Antibody Fv designs against a bacterial tetratricopeptide repeat protein

The target is a bacterial tetratricopeptide repeat protein: MSVAELYETGFQARCDGKYGYAKMMFESILGQEPNHADAQWQMGLIQGFEGDFDGSIATLQKVVDANPAHIHARYDLGMTQMMLGMDEEACAHFHEVLRQDPSHEKAKQQIAYCG

The starting Fv, with VH and VL each numbered sequentially: VH: EVQLVESGGGLVQPKGSLKLSCAASGFTFSSFLMNWVRQAPGKGLEWVARIESKRKSYATYYADSVKDRFTISRDDSQSMLYLQMNNLKTEDTAMYYCVRTVRNIPDPPPGFNTSYWGQGTLVTVSA VL: DIQMTQSTSSLSASLGDRVTISCRASQDISDPLNWYQQKPDGTVKVLIYYASNLQSGVPSRFSGSGSGTDYSLTISNLEQEDIATYFCQQDYNNLWTFGGGTKLEIK

The predicted pose of the binder on its target:
């Protein structure tokens, strides 16, 4: 399967709650393209959905460090950090999301809770 | 993979003391806030106490029914949660559950696992 | 002190039914309302968090709704494994309170 086909299959599997299968698809992508930002982002989301919030943060942090313009991963990183009470770090990410995309509605909402 | 194992329950007389423990594994214990919840035989769930992570200065909260008698504490280096129970009453007879939780935030991501419950340890307070 | 009331303490239904369990808060709690399932063996898991968000691994036949003071858990297409007691719980002010529970039986 191509990377694009693997990604679509993995994405649909994640949406269906089939996290084991989704991870197999995204891991296959990362075996071919170790720096594939969207596959890494999806792996980070699945970690959170499975309750590994620390693993999710570590994975999403790697995505945003290597891809500063990846708004979706940065927003999801901030949300995961908020759930663990990492308010300063989360709010810094929400501010950066808004600096890059001033029209980002969800980040605007979260800033209201940043104190 | 995530495990919470409670221990230290048993039979105790009124006005006695017990210390419950919860051994955590499979996750970074220091990152999570923790709760104790109890259930008296044939009754519903009752929240007992909460302790925040280090990031929130280990802030503690107690149900009115246990305030000033129970003390929640944690040892992050050993991944242990504790409940010191003093001046026990027959009404404290219950299964006591250790609960790992995350902060309840507005508009949370859908599908995230927000709590994990241990198997419980039974405390019986009887003359 | 926020009180959570589940007016129905037990409920009997048939396989395939749709059931709704209600929960009322004594004041507006602004939606940090969770639903828990306790199986007959005593194991507890969260089903719904923040009023309407489905916990990962929970079947889509479970749903949550409501806001303010009035919340509901709906189970569609009832299955044998859904025999359990269901509790609502508020997390508004760091002082959790649970509803009294609703025991669901399959007849």
């Amino acid at each position: 399967m191509s990377v694009a086909e693997l990604y679509e299959t993995g994405f649909q599997a994640r949406c269906d709650g089939k996290y084991g299968y989704a991870k197999m698809m995204f891991e296959s992508i990362l075996g071919q393209e170790p720096n594939h930002a969207d596959a890494q982002w999806q792996m980070g989301l699945i970690q959170g959905f499975e309750g590994d919030f620390d693993g999710s943060i570590a994975t999403l942090q790697k995505v945003v460090d290597a891809n500063p313009a990846h708004i979706h991963a940065r927003y999801d990183l901030g949300m995961t950090q908020m759930m663990l009470g990492m308010d300063e770090e989360a709010c810094a990410h929400f501010h950066e999301v808004l600096r890059q995309d001033p029209s980002h509605e969800k980040a605007k909402q979260q800033i209201a809770y940043c104190g | 993979e995530v495990q919470l194992v409670e221990s230290g329950g048993g039979l105790v007389q009124p006005k006695g003391s017990l210390k419950l423990s919860c051994a955590a594994s499979g996750f970074t214990f220091s990152s999570f806030l923790m709760n104790w919840v109890r259930q008296a035989p044939g009754k519903g769930l009752e929240w007992v106490a909460r302790i925040e992570s280090k990031r929130k200065s280990y802030a503690t909260y107690y149900a009115d029914s246990v305030k000033d008698r129970f003390t929640i504490s944690r040892d992050d280096s050993q991944s242990m949660l504790y409940l010191q129970m003093n001046n026990l009453k027959t009404e404290d007879t219950a299964m006591y559950y250790c609960v790992r939780t995350v902060r309840n935030i507005p508009d949370p991501p859908p599908g995230f696992n927000t709590s994990y419950w241990g198997q419980g340890t039974l405390v019986t307070v009887s003359a | 002190d926020i009180q959570m009331t589940q007016s129905t303490s037990s409920l009997s239904a048939s396989l395939g039914d749709r059931v709704t369990i209600s929960c009322r808060a004594s004041q507006d709690i602004s939606d940090p309302l969770n639903w828990y399932q306790q199986k007959p063996d005593g194991t507890v898991k969260v089903l719904i968090y923040y009023a309407s968000n489905l916990q990962s691994g929970v079947p889509s036949r479970f749903s949550g709704s409501g806001s303010g003071t009035d919340y509901s858990l709906t189970i569609s297409n009832l299955e044998q494994e859904d025999i359990a007691t269901y509790f609502c719980q508020q997390d508004y002010n760091n002082l959790w309170t649970f509803g009294g529970g609703t025991k669901l039986e399959i007849k």

All structures and outcomes here are computed predictions, and none has been measured in a laboratory.

The first candidate changes VH Ile105 to Glu and VH Asn113 to Asp. The isoleucine rests on target Met82 and Met83, the asparagine on target Gly51. Introducing the pair sharply lowers predicted affinity, and the Fv cannot be placed reliably on the target. A carboxylate against two methionines is a likely cost, though either mutation could be responsible.

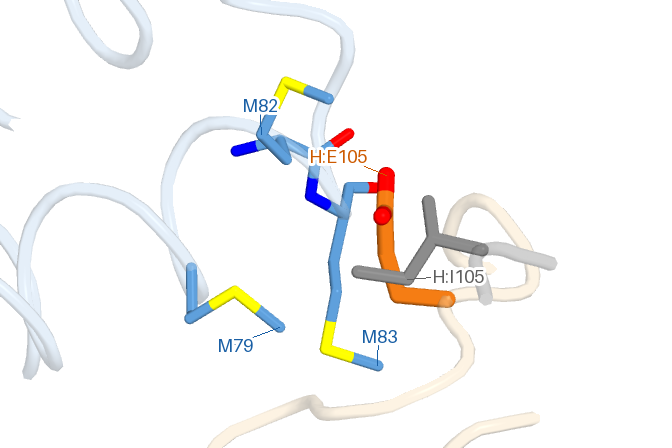
VH Ile105 to Glu, overlaid on the incumbent's pose, with the old side chain gray, the new one orange and target Met79, Met82 and Met83 blue. Here and below, any dashes link polar atoms that lie close in one sampled model; the discussion ignores those that don't recur across predictions.

The next candidate combines VH Arg103 to Ser, Pro109 to Glu and Asn113 to Tyr. The arginine lies against target Met83 and shares a backbone hydrogen bond with it, the proline touches target Met79 and Met83, and the asparagine meets target Gly51. Compared with the incumbent, the variant is predicted to bind far more weakly. There is no trustworthy structure to inspect, but charge beside the methionines is again a suspect.

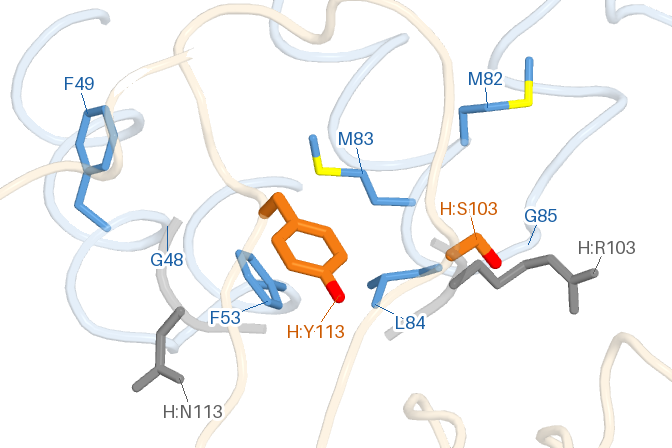
VH Arg103 to Ser and Asn113 to Tyr, with target Phe49, Phe53 and Met83.

VH Arg103 to Ile comes with VH Pro108 to Val and Phe112 to Met. The arginine holds target Met83, the proline grazes target Met79, and the phenylalanine sits among target Gly48, Phe49, Phe53, Thr80 and Met83. Binding is expected to fall, so the starting design stays. The modelled complex is too uncertain to show which mutation is at fault.

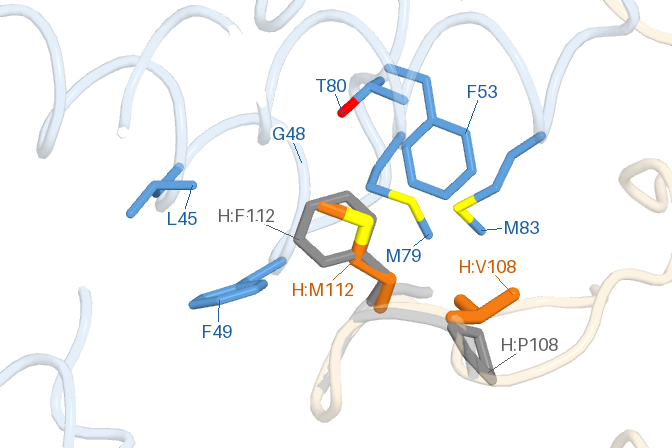
VH Phe112 to Met and Pro108 to Val, with target Phe49, Phe53, Met79 and Met83.

In CDR-H1, VH Phe32 to Tyr adds a hydroxyl to a ring that lies against target Phe53 and Leu84. This is predicted to make the Fv a much better binder, and the candidate becomes the incumbent. The tyrosine keeps both contacts and forms hydrogen bonds to the target's Phe53 backbone and Asp54 side chain. Elsewhere, VH Tyr116 gains a hydrogen bond to the backbone of target Glu50, while VH Thr28 loses its bond to target Asp54 and VH Phe112 leaves target Met83. Tyrosine probably suits this spot because it reaches polar partners beside the hydrophobic patch without giving up the ring's packing.

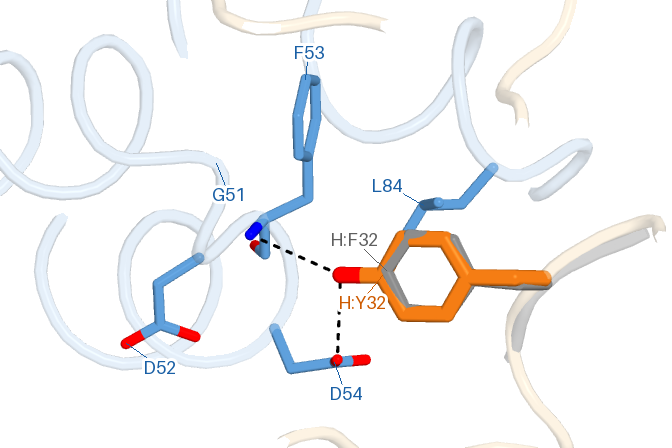
VH Phe32 to Tyr, with target Phe53, Asp54 and Leu84.

On that background, VH Arg103 to Asn is paired with VH Phe112 to Met. Here the arginine touches target Met83 and Gly85 and forms a salt bridge with Asp87, while the phenylalanine contacts target Leu45, Gly48, Phe49, Phe53 and Thr80. The pair produces a gain in predicted binding, and both mutations are carried forward.

VH Asn103 gives up the salt bridge but keeps the backbone bond to target Met83, and VH Met112 spans target Gly48, Phe49, Phe53 and Met83. The backbone bond of VH Asn113 moves from target Gly48 to Phe49, and VH Thr28 replaces VH Ser31 in bonding to target Asp54. A flexible methionine may let CDR-H3 settle more comfortably, but the two mutations cannot be credited separately.

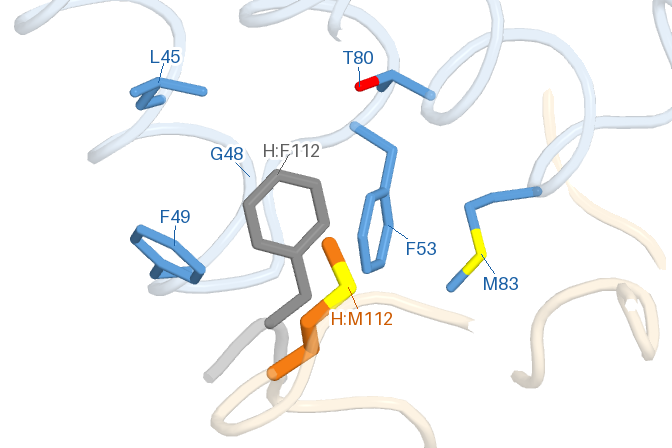
VH Phe112 to Met, with target Gly48, Phe49, Phe53 and Met83.

Another candidate carries VH Arg100 to Tyr, VH Pro110 to Tyr and VL Ser56 to Met. The arginine donates a hydrogen bond to the backbone of target Gly51. The proline only brushes target Phe49, as the serine does target Tyr19 and Phe49. These mutations greatly lower the computed affinity. VH Tyr100 and VL Met56 find no lasting partner, VH Tyr110 enters the hydrophobic site around target Phe49 and Phe53, and VH Tyr32 loses its bonds to the target backbone. Both lost hydrogen bonds and a rearranged loop could contribute.

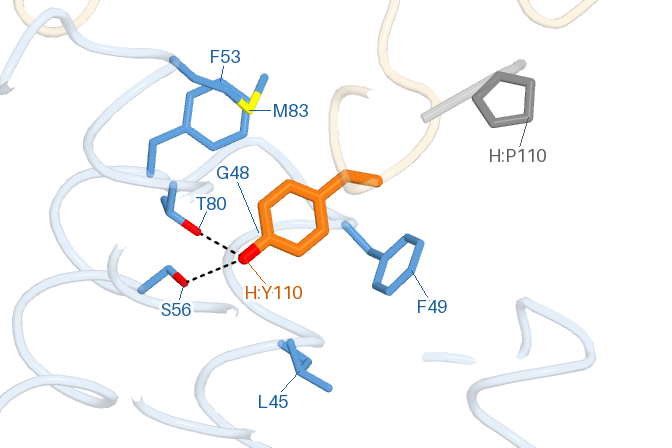
VH Pro110 to Tyr, with the incumbent overlaid on the new pose near target Phe49, Phe53, Ser56 and Thr80.

VH Arg100 to Thr is tried with VH Asp107 to Trp. The arginine supplies the bond to target Gly51, while the aspartate skims target Met79, Lys106, Gln109 and Gln110. This variant is modelled as binding much more weakly than the incumbent, with no dependable placement. Threonine is probably too short to replace the arginine's bond, and the bulky tryptophan may add a cost of its own.

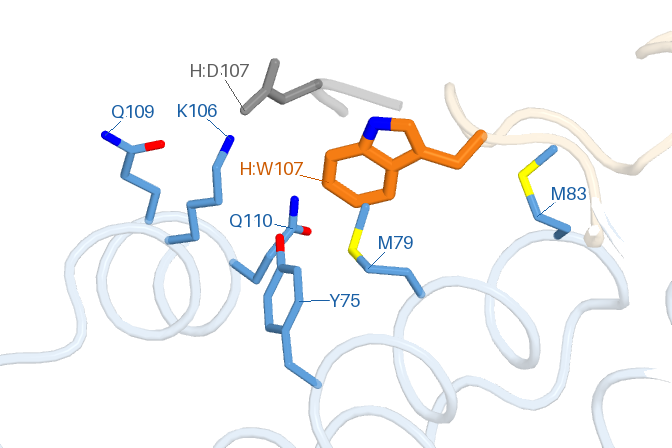
VH Asp107 to Trp, overlaid on the incumbent's pose near target Met79, Lys106, Gln109 and Gln110.

Next come VH Tyr32 to Leu, VH Gly111 to Leu and VL Ser56 to Leu. The tyrosine engages target Phe53, Asp54 and Leu84, whereas the glycine and serine lie just within reach of target Tyr19 and Phe49. Binding is expected to fall steeply. VH Leu32 retains only target Leu84, and VH Arg100 and Asn113 lose their bonds to the target backbone. VH Leu111 does reach target Phe49 and Met83, and VL Leu56 reaches target Tyr19, but this packing apparently cannot repay the missing hydrogen bonds.

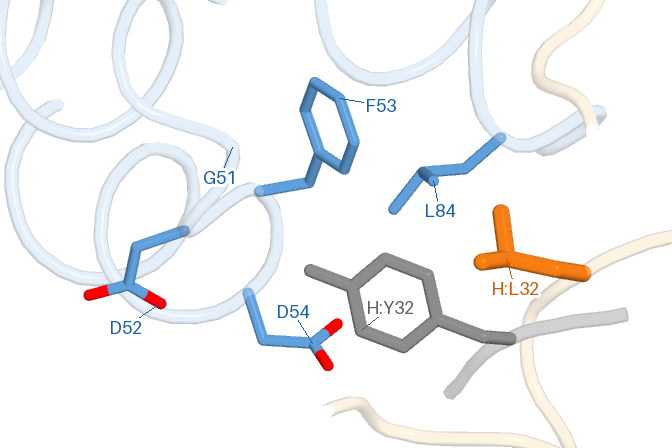
VH Tyr32 to Leu, with target Phe53, Asp54 and Leu84.

Within CDR-H3, a candidate changes VH Val102 to Glu, Asp107 to Leu and Tyr116 to Asn. The valine nestles against target Phe53 and Met83, the aspartate makes only glancing contacts, and the tyrosine bonds to the backbone of target Glu50. The set is predicted to leave the Fv a far poorer binder, and its position on the target is unresolved. Burying a charge in place of the valine and shortening the tyrosine's reach are both plausible causes.

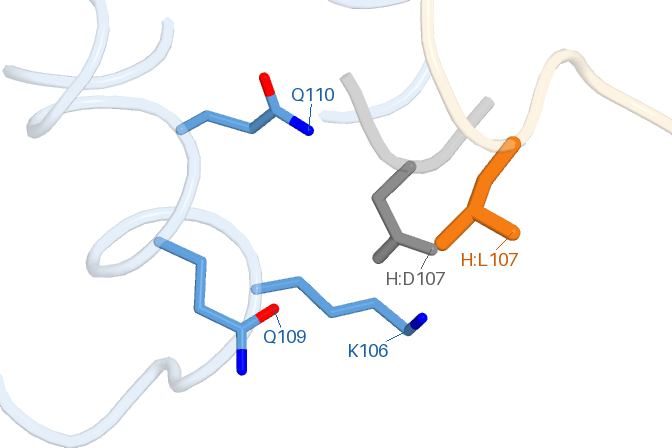
VH Asp107 to Leu, overlaid on the incumbent's pose near target Lys106, Gln109 and Gln110.

Two reversions, VH Tyr32 to Phe and Asn103 to Arg, accompany VH Met112 to Glu. The tyrosine bonds to target Phe53 and Asp54, the asparagine to target Met83, and the methionine fills the site by target Phe49 and Phe53. Together they produce a large loss in predicted binding. The Fv shifts, VH Glu112 has no stable contact, and VH Phe32 keeps only target Phe53. VH Arg103 forms a salt bridge with target Asp87 but lacks the backbone bond to Met83. Losing the hydroxyl and offering an acid to a nonpolar site probably both hurt.

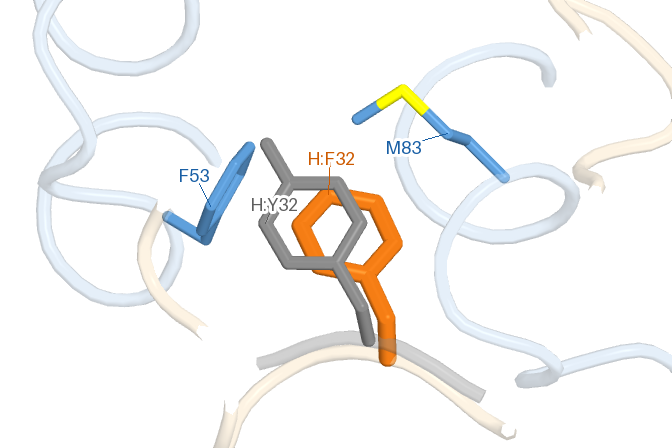
VH Tyr32 to Phe, with the incumbent overlaid on the new pose near target Phe53 and Met83.

VH Ile105 to Tyr, on its own, enlarges the side chain resting on target Met82 and Met83. Introducing it lowers predicted affinity. The tyrosine keeps both contacts and adds packing against target Met79 and a hydrogen bond to its backbone, and VH Asp107 gains a salt bridge with target Lys106. However, VH Asn113 loses its backbone bond to target Phe49. That loss may matter, but the contacts do not clearly explain the result.

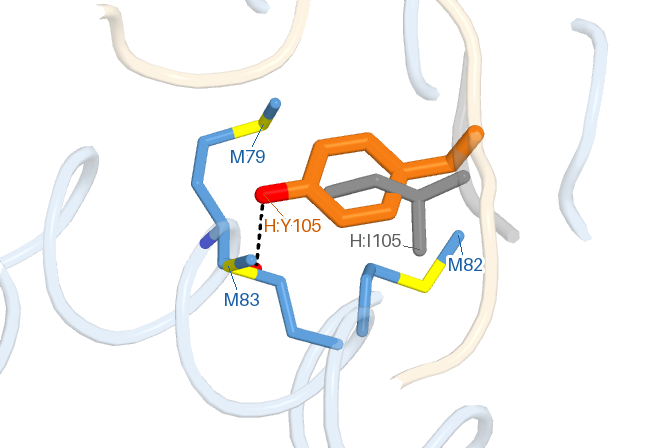
VH Ile105 to Tyr, with target Met79, Met82 and Met83.

VH Arg55 to Ser, in CDR-H2, joins VH Asn103 to Arg and Pro108 to Val. The outgoing arginine touches target Met86 and forms a salt bridge with Glu89, the asparagine holds target Met83, and the proline grazes target Met79. The variant is predicted to bind more tightly than the incumbent and replaces it. VH Ser55 keeps target Met86 and trades the salt bridge for a hydrogen bond to the backbone of target Leu84. VH Val108 reaches target Met83, while VH Arg103 makes the same contacts as the asparagine. The serine and valine therefore look the likelier contributors, although neither is tested alone.

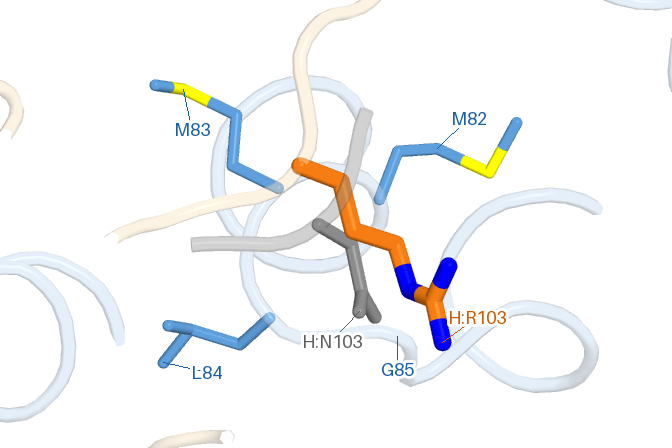
VH Asn103 to Arg, with target Met82, Met83, Leu84 and Gly85.

VH Pro110 to Tyr now appears by itself, replacing a residue in faint contact with target Phe49. Binding is expected to drop sharply. The tyrosine lies among target Leu45, Gly48, Phe49, Phe53, Thr80 and Met83, with hydrogen bonds to target Ser56 and Thr80. Meanwhile VH Ile105 loses target Met79, and VH Pro106 loses target Gln110 and Tyr113. The proline probably shapes the loop, so even a well-packed replacement can cost more than it brings.

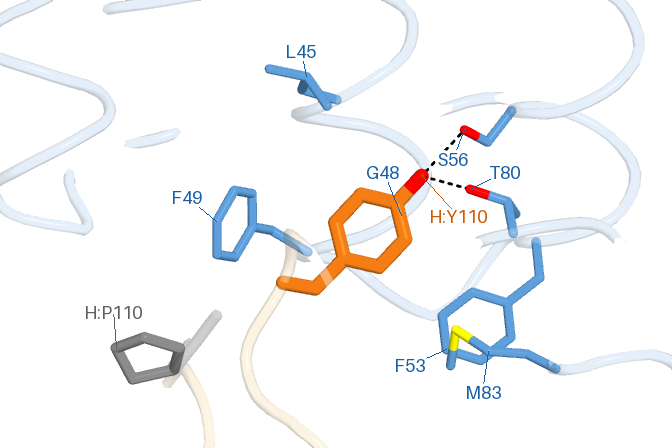
VH Pro110 to Tyr, with the incumbent overlaid on the new pose near target Leu45, Phe49, Ser56 and Thr80.

A further candidate makes VH Val102 to Pro, Val108 to Gly and Pro109 to Trp. Both valines contact target Met83, the first also touches target Phe53, and the proline now leans on target Phe49. The predicted result is a much poorer binder. VH Pro102 preserves the valine's contacts, VH Gly108 makes none that persist, and VH Trp109 spreads over target Leu45, Phe49, Asp76 and Met79. Hydrogen bonds from VH Ser55 to target Leu84 and from VH Pro106 to target Gln110 disappear. Moving a proline and adding a glycine may disturb the loop's preferred shape.

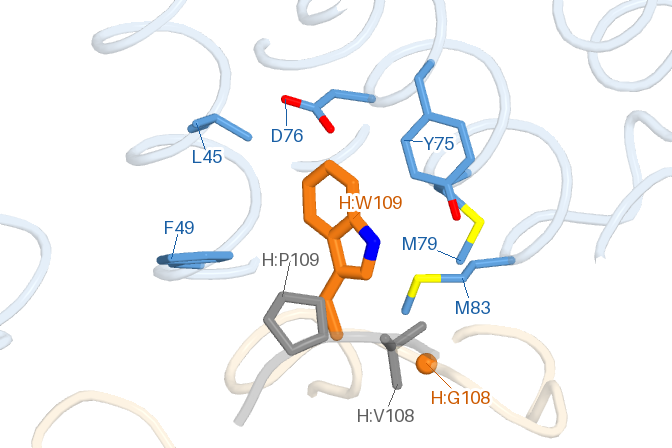
VH Pro109 to Trp and Val108 to Gly, with target Leu45, Phe49, Asp76, Met79 and Met83.

VH Ile105 to Leu is combined with VH Pro109 to Phe. The isoleucine covers target Met79, Met82 and Met83, and the proline meets target Phe49. The pair produces a large loss in computed binding. VH Phe109 reaches target Leu45, Phe49 and Asp76, but VH Leu105 misses target Met79 and VH Pro106 again loses its bond to target Gln110. Replacing a loop proline is a plausible cause, though the altered branching of leucine may also count.

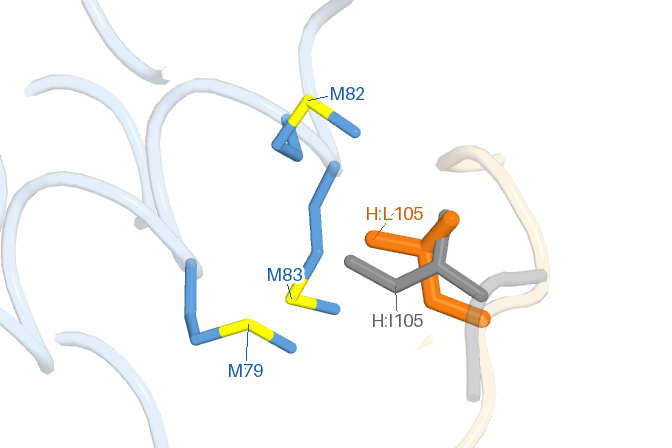
VH Ile105 to Leu, with target Met79, Met82 and Met83.

The best design overall carries VH Phe32 to Tyr, Arg55 to Ser, Pro108 to Val and Phe112 to Met, with VH Arg103 restored and VL unchanged. Its interface is modelled with confidence, and it is predicted to bind far better than the starting Fv.

Its sequence is: VH: EVQLVESGGGLVQPKGSLKLSCAASGFTFSSYLMNWVRQAPGKGLEWVARIESKSKSYATYYADSVKDRFTISRDDSQSMLYLQMNNLKTEDTAMYYCVRTVRNIPDVPPGMNTSYWGQGTLVTVSA VL: DIQMTQSTSSLSASLGDRVTISCRASQDISDPLNWYQQKPDGTVKVLIYYASNLQSGVPSRFSGSGSGTDYSLTISNLEQEDIATYFCQQDYNNLWTFGGGTKLEIK

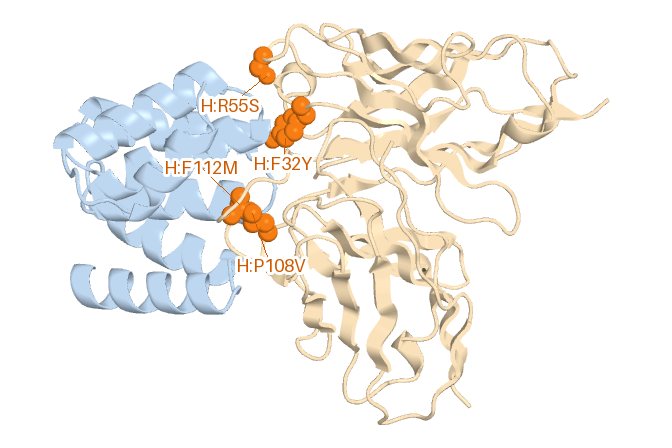
The whole final complex, with the target pale blue, the binder pale orange and side chains that differ from the start as orange spheres.

The predictions favor a binder that covers target Phe49, Phe53, Met79, Met82 and Met83 with moderately sized nonpolar side chains, here VH Val102, Ile105, Val108 and Met112. Around that patch they favor hydrogen bonds to the target's backbone: VH Arg100 to Gly51, VH Tyr116 to Glu50, VH Asn113 to Phe49 and VH Ser55 to Leu84. VH position 103 bonds to target Met83 through its own backbone, and both Arg and Asn appear there in improved designs. The best-supported single choice is VH Tyr32, which combines aromatic packing with hydrogen bonds to target Phe53 and Asp54.

The predictions disfavor tyrosine at VH positions 105 and 110, despite the contacts it adds. With less certainty, because these mutations only appear in combinations, they also disfavor acidic residues facing the hydrophobic patch and replacements for VH Arg100 or Pro109. Overall, they favor keeping the shape and hydrogen bonds of CDR-H3 over adding bulk to it.